User: This site on a ferredoxin from unclassified Candidatus Margulisiibacteriota mixes hydrophobic side chains with charges of both signs and exposed backbone. How can a nanobody cover the greasy parts while satisfying the polar ones?

Target: MNPLDKIKKIQEDAKKRVSEEKLTFPIRIFVGNATCENAAGAESVYNELVKIKDEQKLDQLYIGQTGCSGRCDKEPIVQVFVENRIPTKYCEMTPEKIQKVITDHILNKKIIKEWTL

Starting nanobody: QVQLVESGGGSVQAGGSLRLSCVASGDTDSIYSMGWFRQAPGKEREGVAALITSSGRTYYADSVKGRFTVSLDNAKNTVYLQMNSLKPEDTALYYCAADDWPFLLGMGPSAIDYWGQGTQVTVSA

Predicted complex (target, then binder):
Amino acid sequence: MNPLDKIKKIQEDAKKRVSEEKLTFPIRIFVGNATCENAAGAESVYNELVKIKDEQKLDQLYIGQTGCSGRCDKEPIVQVFVENRIPTKYCEMTPEKIQKVITDHILNKKIIKEWTL
Amino acid sequence: QVQLVESGGGSVQAGGSLRLSCVASGDTDSIYSMGWFRQAPGKEREGVAALITSSGRTYYADSVKGRFTVSLDNAKNTVYLQMNSLKPEDTALYYCAADDWPFLLGMGPSAIDYWGQGTQVTVSA
């Protein structure tokens, strides 16, 4: 196996491992990485999610970020996946709003429709 | 409608083991997760262990990790809780729970659709 083929295999194995790992979580939340003008807001939402997960020990929750060539007027966008259901997209998210998404949607099965796309 | 019936409770000395069973009947295809909660006298009902019925992935409260094992027999629609190394603080009424939501252990009890009537576990010092 030449050096290039070996590097490609290592990269493919890493991609497969990451994909399989997040699929083992029944609930997955992704914060869209926003345009430059909204990047700080997206980062603050992501940091709040990580804080909540750690403080409340929500082991069944995967938190990630997506690369987004965004819809600037609705950023930060947060997508919530529950198993194989159609994801819920929340717009104009803030650290305060994401706390309520955790409480209502994740812990009590109540989608906050007024914040959805 | 789903009905849940627990069995296997009883009295045991500290360090002992018990195995609880919960048989699900009715519209069991709507169930995404099954698990166990417990309520000690004067305390709130708390999650103990749960699994996702399709994947078999399991989750545990920190207080029981390494001692309790939850498992599912799909052919019998039965979830089990194997409780080893029992302590007096494990004394409680144990409830089987089932829901169409995969995040069972962190949910408030009022958000969970189906409950059994409970089986008592008593662990003496």
């Amino acid at each position: 196996m030449n050096p290039l083929d070996k590097i490609k295999k290592i990269q493919e194995d890493a991609k497969k491992r990451v994909s399989e790992e997040k699929l083992t979580f029944p609930i997955r939340i992704f914060v869209g990485n926003a345009t430059c003008e909204n990047a700080a807001g997206a980062e603050s939402v992501y940091n709040e999610l990580v804080k909540i997960k750690d403080e409340q020990k929500l082991d069944q929750l995967y938190i990630g970020q997506t690369g987004c060539s965004g819809r600037c007027d609705k950023e930060p966008i947060v997508q919530v996946f529950v198993e194989n259901r159609i994801p819920t997209k929340y717009c104009e998210m803030t650290p305060e709003k994401i706390q309520k998404v955790i409480t209502d949607h994740i812990l009590n099965k109540k989608i906050i429709k007024e914040w959805t796309l | 409608q789903v009905q849940l019936v627990e069995s296997g409770g009883g009295s045991v000395q500290a360090g002992g083991s018990l195995r609880l069973s919960c048989v699900a009947s009715g519209d069991t295809d709507s169930i995404y997760s099954m698990g166990w909660f417990r309520q000690a006298p004067g305390k709130e009902r708390e999650g103990v262990a749960a699994l996702i019925t399709s994947s078999g992935r399991t989750y545990y409260a920190d207080s029981v990790k390494g001692r309790f094992t939850v498992s599912l027999d799909n052919a019998k629609n039965t979830v089990y809780l194997q409780m080893n190394s029992l302590k007096p603080e494990d004394t409680a009424l144990y409830y089987c729970a089932a829901d169409d939501w995969p995040f069972l252990l962190g949910m408030g009890p009022s958000a969970i659709d189906y409950w059994g009537q409970g089986t008592q576990v008593t662990v003496s010092a």

Reply: The starting binder lays W101, P102 and F103 of its CDR3 loop across the hydrophobic patch, while its D99, D100 and D113 pair with target K109. All structures and binding effects here are computed rather than measured. Numbering is sequential along each chain, and every mutant is compared with the template, the best design so far.

User: What does D113P in CDR3 do?

Reply: Predicted binding is essentially unchanged, so the template stays. Proline gives up the salt bridge to target K109 and only grazes it. That bridge may be dispensable because binder D99 and D100 engage the same lysine.

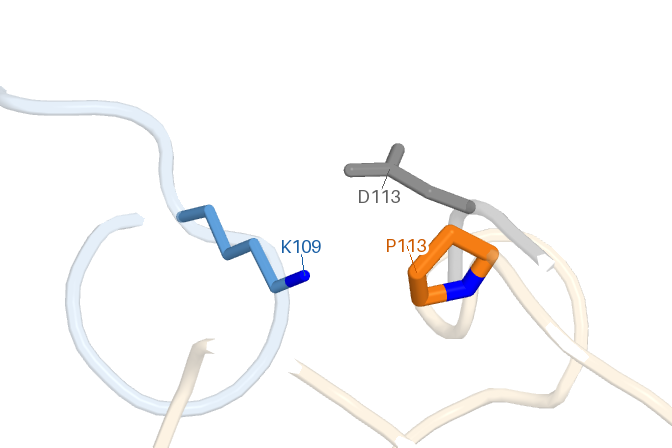
D113P beside target K109, with the old side chain gray, the new one orange and target residues blue. The close-ups each come from a single predicted structure, whose polar contacts are dashed; the text follows the consensus of the predictions, so the two can differ.

User: And Y32D/Y59T, in CDR1 and CDR2?

Reply: The predicted effect is neutral, and neither is kept. Binder Y32 skims target E83 and R85, whereas aspartate pairs with the arginine but sits near the like-charged glutamate. Binder T59 replaces packing against target P26 and Q60 with a hydrogen bond to Q60. Hydrogen bonds to target T24 and K109 disappear elsewhere, so gains and losses may cancel.

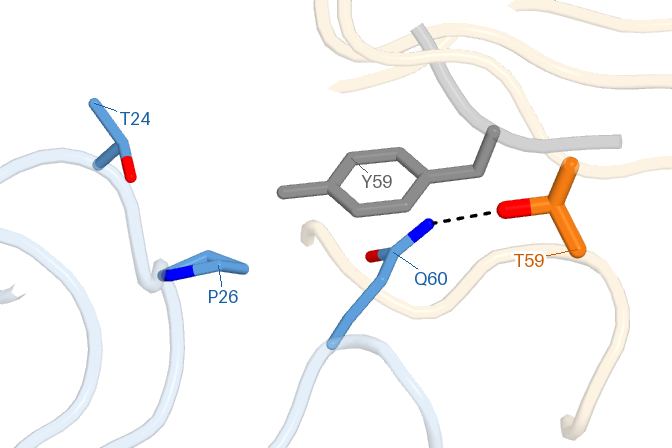
Y59T with target T24, P26 and Q60.

User: What about glycines in CDR1 and CDR3, Y32G/A111G?

Reply: The modelled interaction holds level, and the template stays. Binder G32 has no stable contact, and G111 loses alanine's packing on target N108 and backbone hydrogen bond to K109. New hydrogen bonds elsewhere, to target E83 and Q60, may compensate.

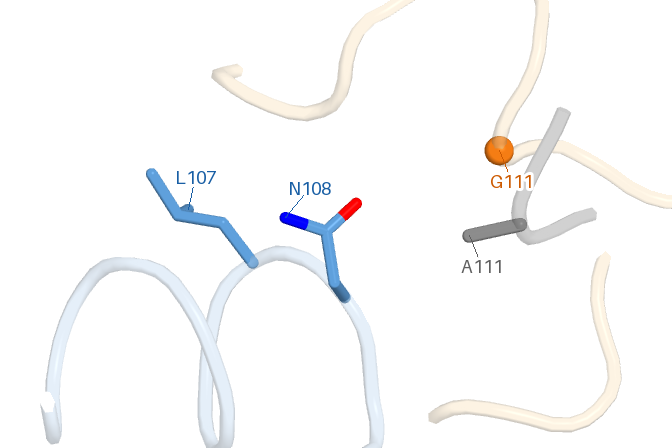
A111G with target L107 and N108.

User: How does F103L/A111Y/D113E in CDR3 fare?

Reply: It is a comparable predicted binder and is not adopted. Leucine keeps phenylalanine's contacts with target L58, Q60 and L107, exchanging I27 for I106, which suggests the patch does not require a ring here. Binder Y111 still rests against target N108, but positions 111 and 113 both lose their bonds to target K109.

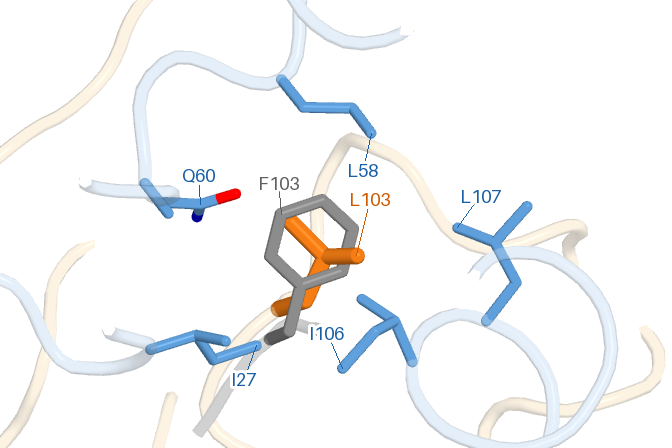
F103L with target I27, L58, Q60, I106 and L107.

User: What happens with P102E/G106L, in the same loop?

Reply: The modelled interaction gets weaker, so both are dropped. Binder P102 normally nestles against target P26, V82 and E83, with a backbone hydrogen bond to Q60, while G106 brushes target L107. The mutant cannot be placed reliably, leaving its contacts unknown. A flexible, charged residue plausibly suits proline's niche poorly, but the leucine could also be responsible.

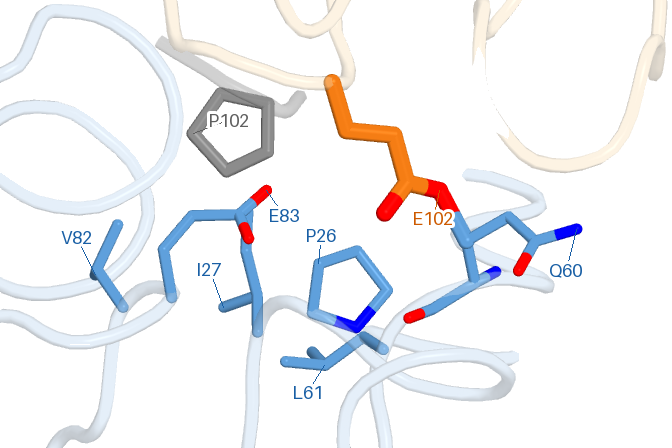
P102E with target P26, I27, Q60, V82 and E83.

User: And G108N, also in CDR3?

Reply: That brings a large predicted gain and becomes the template. Glycine hardly reaches target L107, whereas asparagine makes a backbone-to-backbone hydrogen bond with it and also hydrogen-bonds to the target's own N108. Binder F103 additionally meets target L61. This single mutation probably helps by fastening the loop to polar groups at the patch's edge.

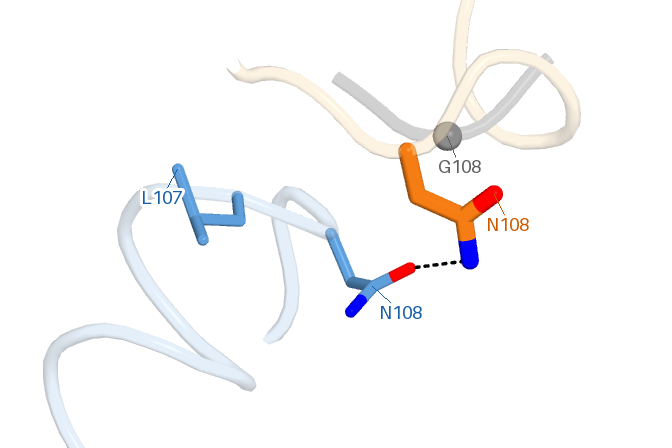
G108N with target L107 and N108.

User: What comes of Y59N/W101N/N108R, across CDR2 and CDR3?

Reply: It is a far poorer predicted binder and is discarded. In the template, Y59 lies against target D59 and Q60, while W101 covers target I27, V82, R85, H105 and K109 and hydrogen-bonds to the I106 backbone. The mutant has no dependable modelled placement. Losing the broad tryptophan ring or the newly acquired asparagine could each be costly, but the mutations cannot be separated.

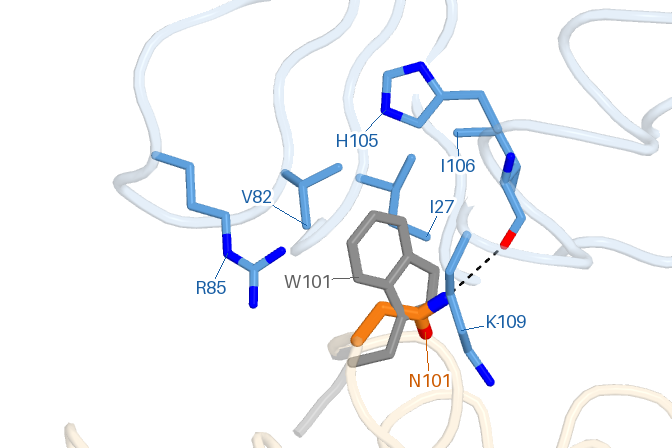
W101N with target I27, V82, R85, H105, I106 and K109.

User: What about S54R/G106Q, in those same loops?

Reply: The pair is computed to be favorable, and both enter the template. Binder R54 turns serine's hydrogen bond with target E83 into a salt bridge and bonds to the L23 backbone. Where glycine made only glancing contact, binder Q106 packs against target L58 and hydrogen-bonds to the K57 backbone. Longer polar side chains seem to reach new partners, though either mutation might carry the gain.

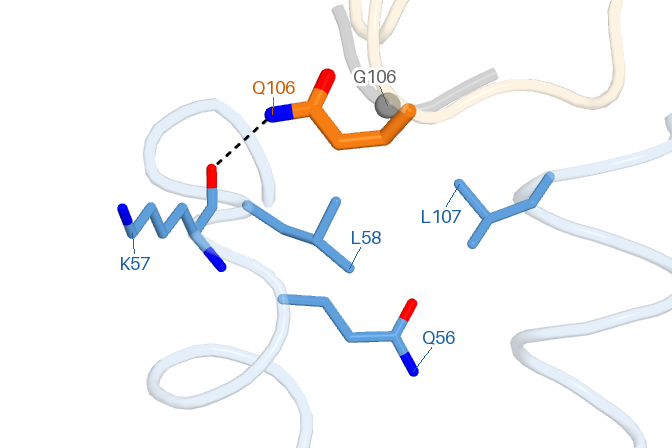
G106Q with target Q56, K57, L58 and L107.

User: And T53V/F103I, again in CDR2 and CDR3?

Reply: Predicted binding barely moves, so the template stands. Binder position 53 has no lasting contact either way. The smaller I103 retains target I27, Q60 and I106 but releases L58, L61 and L107. Added contacts from binder D100 and W101 to target R85 may offset this.

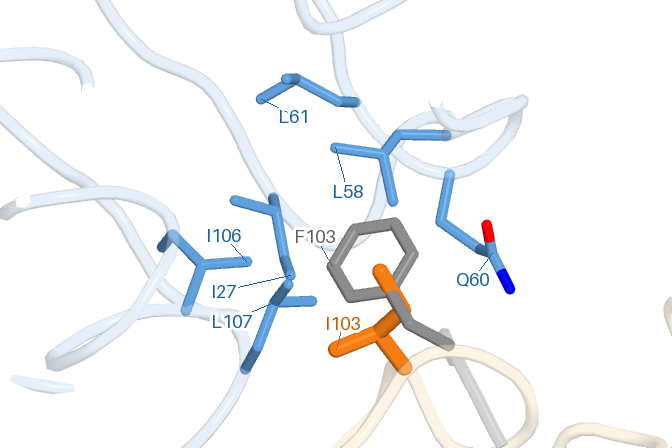
F103I with target I27, L58, Q60, L61, I106 and L107.

User: What does T53V do alone?

Reply: It is computed to be neutral and is not kept. Swapping a hydroxyl for a methyl apparently matters little where neither residue steadily touches the target.

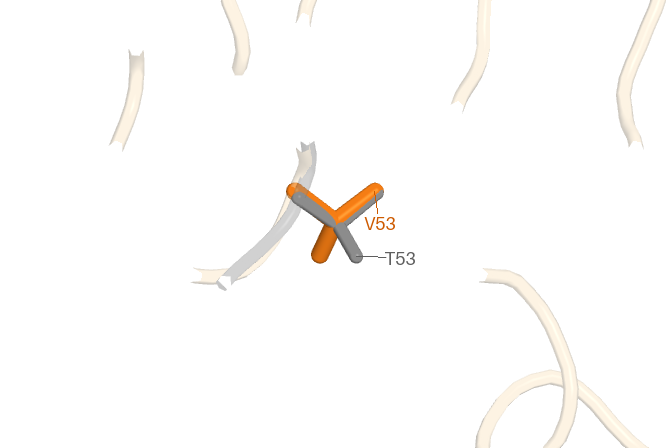
T53V, with no target residue close enough to draw.

User: How about S33T in CDR1 together with T53V/F103I?

Reply: The modelled interaction gets stronger, and all three join the template. Neither 33 nor 53 holds a target contact before or after, and binder I103 keeps only target I27 and Q60. Binder Y32 now packs against and hydrogen-bonds to target E83, while R54 loses its bond to target L23. Since T53V/F103I is neutral, S33T makes the difference in this combination. It may reposition neighboring Y32, but no direct contact explains its effect.

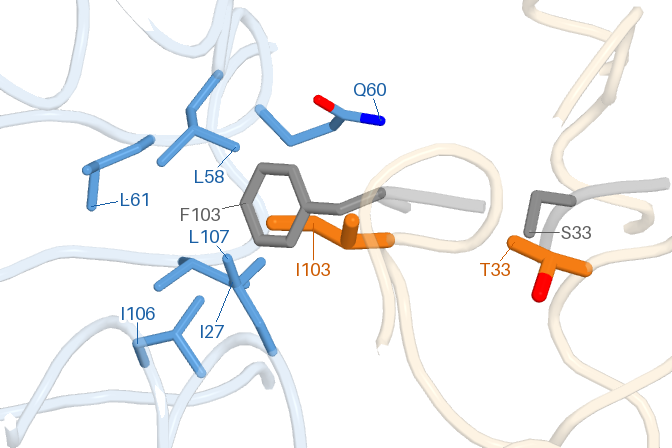
F103I and S33T, with target I27, L58, Q60, L61, I106 and L107.

User: What follows from D100N/A111Q in CDR3?

Reply: The predicted effect is negative, so neither stays. Binder D100 has salt bridges to target R85 and K109 and a backbone hydrogen bond to R85; asparagine manages only a hydrogen bond to K109. Binder Q111 preserves alanine's contacts, making the lost charge the likelier cause, though it is not isolated.

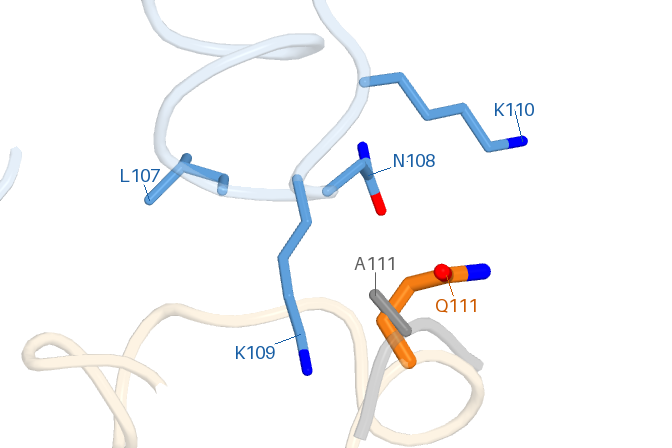
A111Q with target L107, N108, K109 and K110.

User: And Y32H/I103F/M107S, in CDR1 and CDR3?

Reply: A large predicted loss rules it out. Histidine loses tyrosine's hold on target E83, and serine lacks methionine's packing against target K109. Phenylalanine reaches more of the hydrophobic patch, but the binder shifts and its Q106 loses the bond to target K57. Phenylalanine served in earlier templates, so the other mutations, or the combination, seem more suspect.

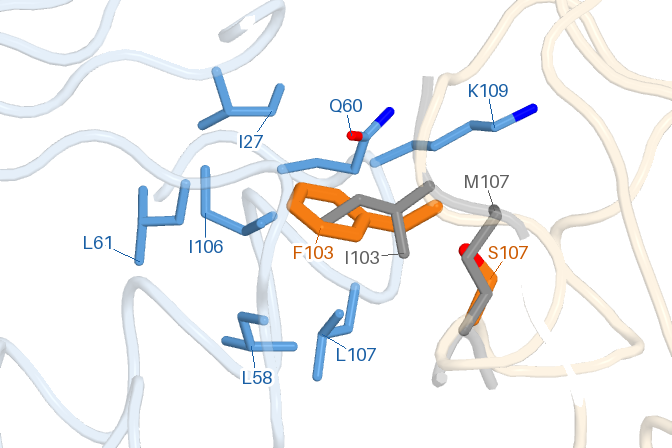
I103F and M107S with target I27, L58, I106, L107 and K109.

User: What about Y32W/R54K/Q106I, one in each CDR?

Reply: It is computed to be strongly unfavorable, and the template stays. Tryptophan keeps tyrosine's contacts with target E83, and binder position 54 now lacks a steady partner as either arginine or lysine. Isoleucine still touches target L58, but its side chain cannot replace glutamine's hydrogen bond to the K57 backbone. Binder D62 also loses its salt bridge to that lysine. These losses suggest a cause without proving Q106I responsible.

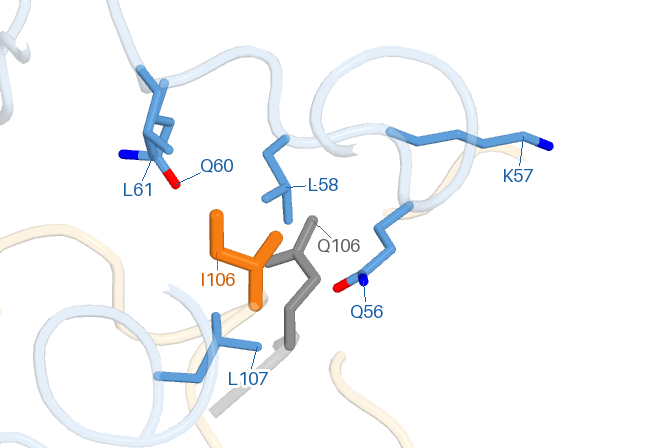
Q106I with target Q56, K57, L58, Q60, L61 and L107.

User: And D100E in CDR3?

Reply: There is no clear predicted change, so aspartate stays. Glutamate keeps the salt bridge to target R85, losing the backbone hydrogen bond and the bridge to target K109. Alongside the mutant containing D100N, this suggests that charge matters more here than length.

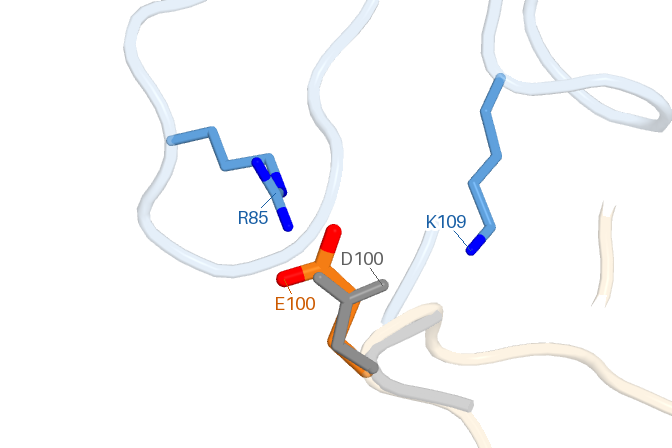
D100E with target R85 and K109.

User: Which design is best overall, and what does this target want?

Reply: The best carries S33T/T53V/S54R/F103I/G106Q/G108N. It is a far better predicted binder than the start, with moderate confidence in its modelled interface.

Final nanobody: QVQLVESGGGSVQAGGSLRLSCVASGDTDSIYTMGWFRQAPGKEREGVAALIVRSGRTYYADSVKGRFTVSLDNAKNTVYLQMNSLKPEDTALYYCAADDWPILLQMNPSAIDYWGQGTQVTVSA

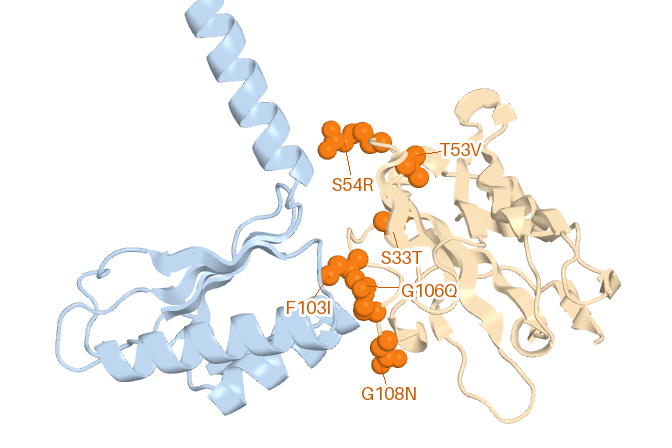
The final complex, with the target pale blue, the binder pale orange and side chains that differ from the start as orange spheres.

The predictions favor a hydrophobic CDR3 center: binder W101 and P102 over target V82 and its surroundings, with isoleucine, leucine or phenylalanine at 103. Around it they favor amide residues that bond to target backbone, most clearly binder N108 and probably Q106. An acid at binder 100 suits target R85, while binder M107 lies against target K109 and Y32 meets target E83, perhaps helped by T33. Binder positions 111 and 113 appear tolerant.

The changes to avoid, all inferred from combined mutations, are removing the charge at binder 100, putting small polar residues at 101 or 107, introducing charge at 102 or 108, and placing a branched hydrophobic side chain at 106.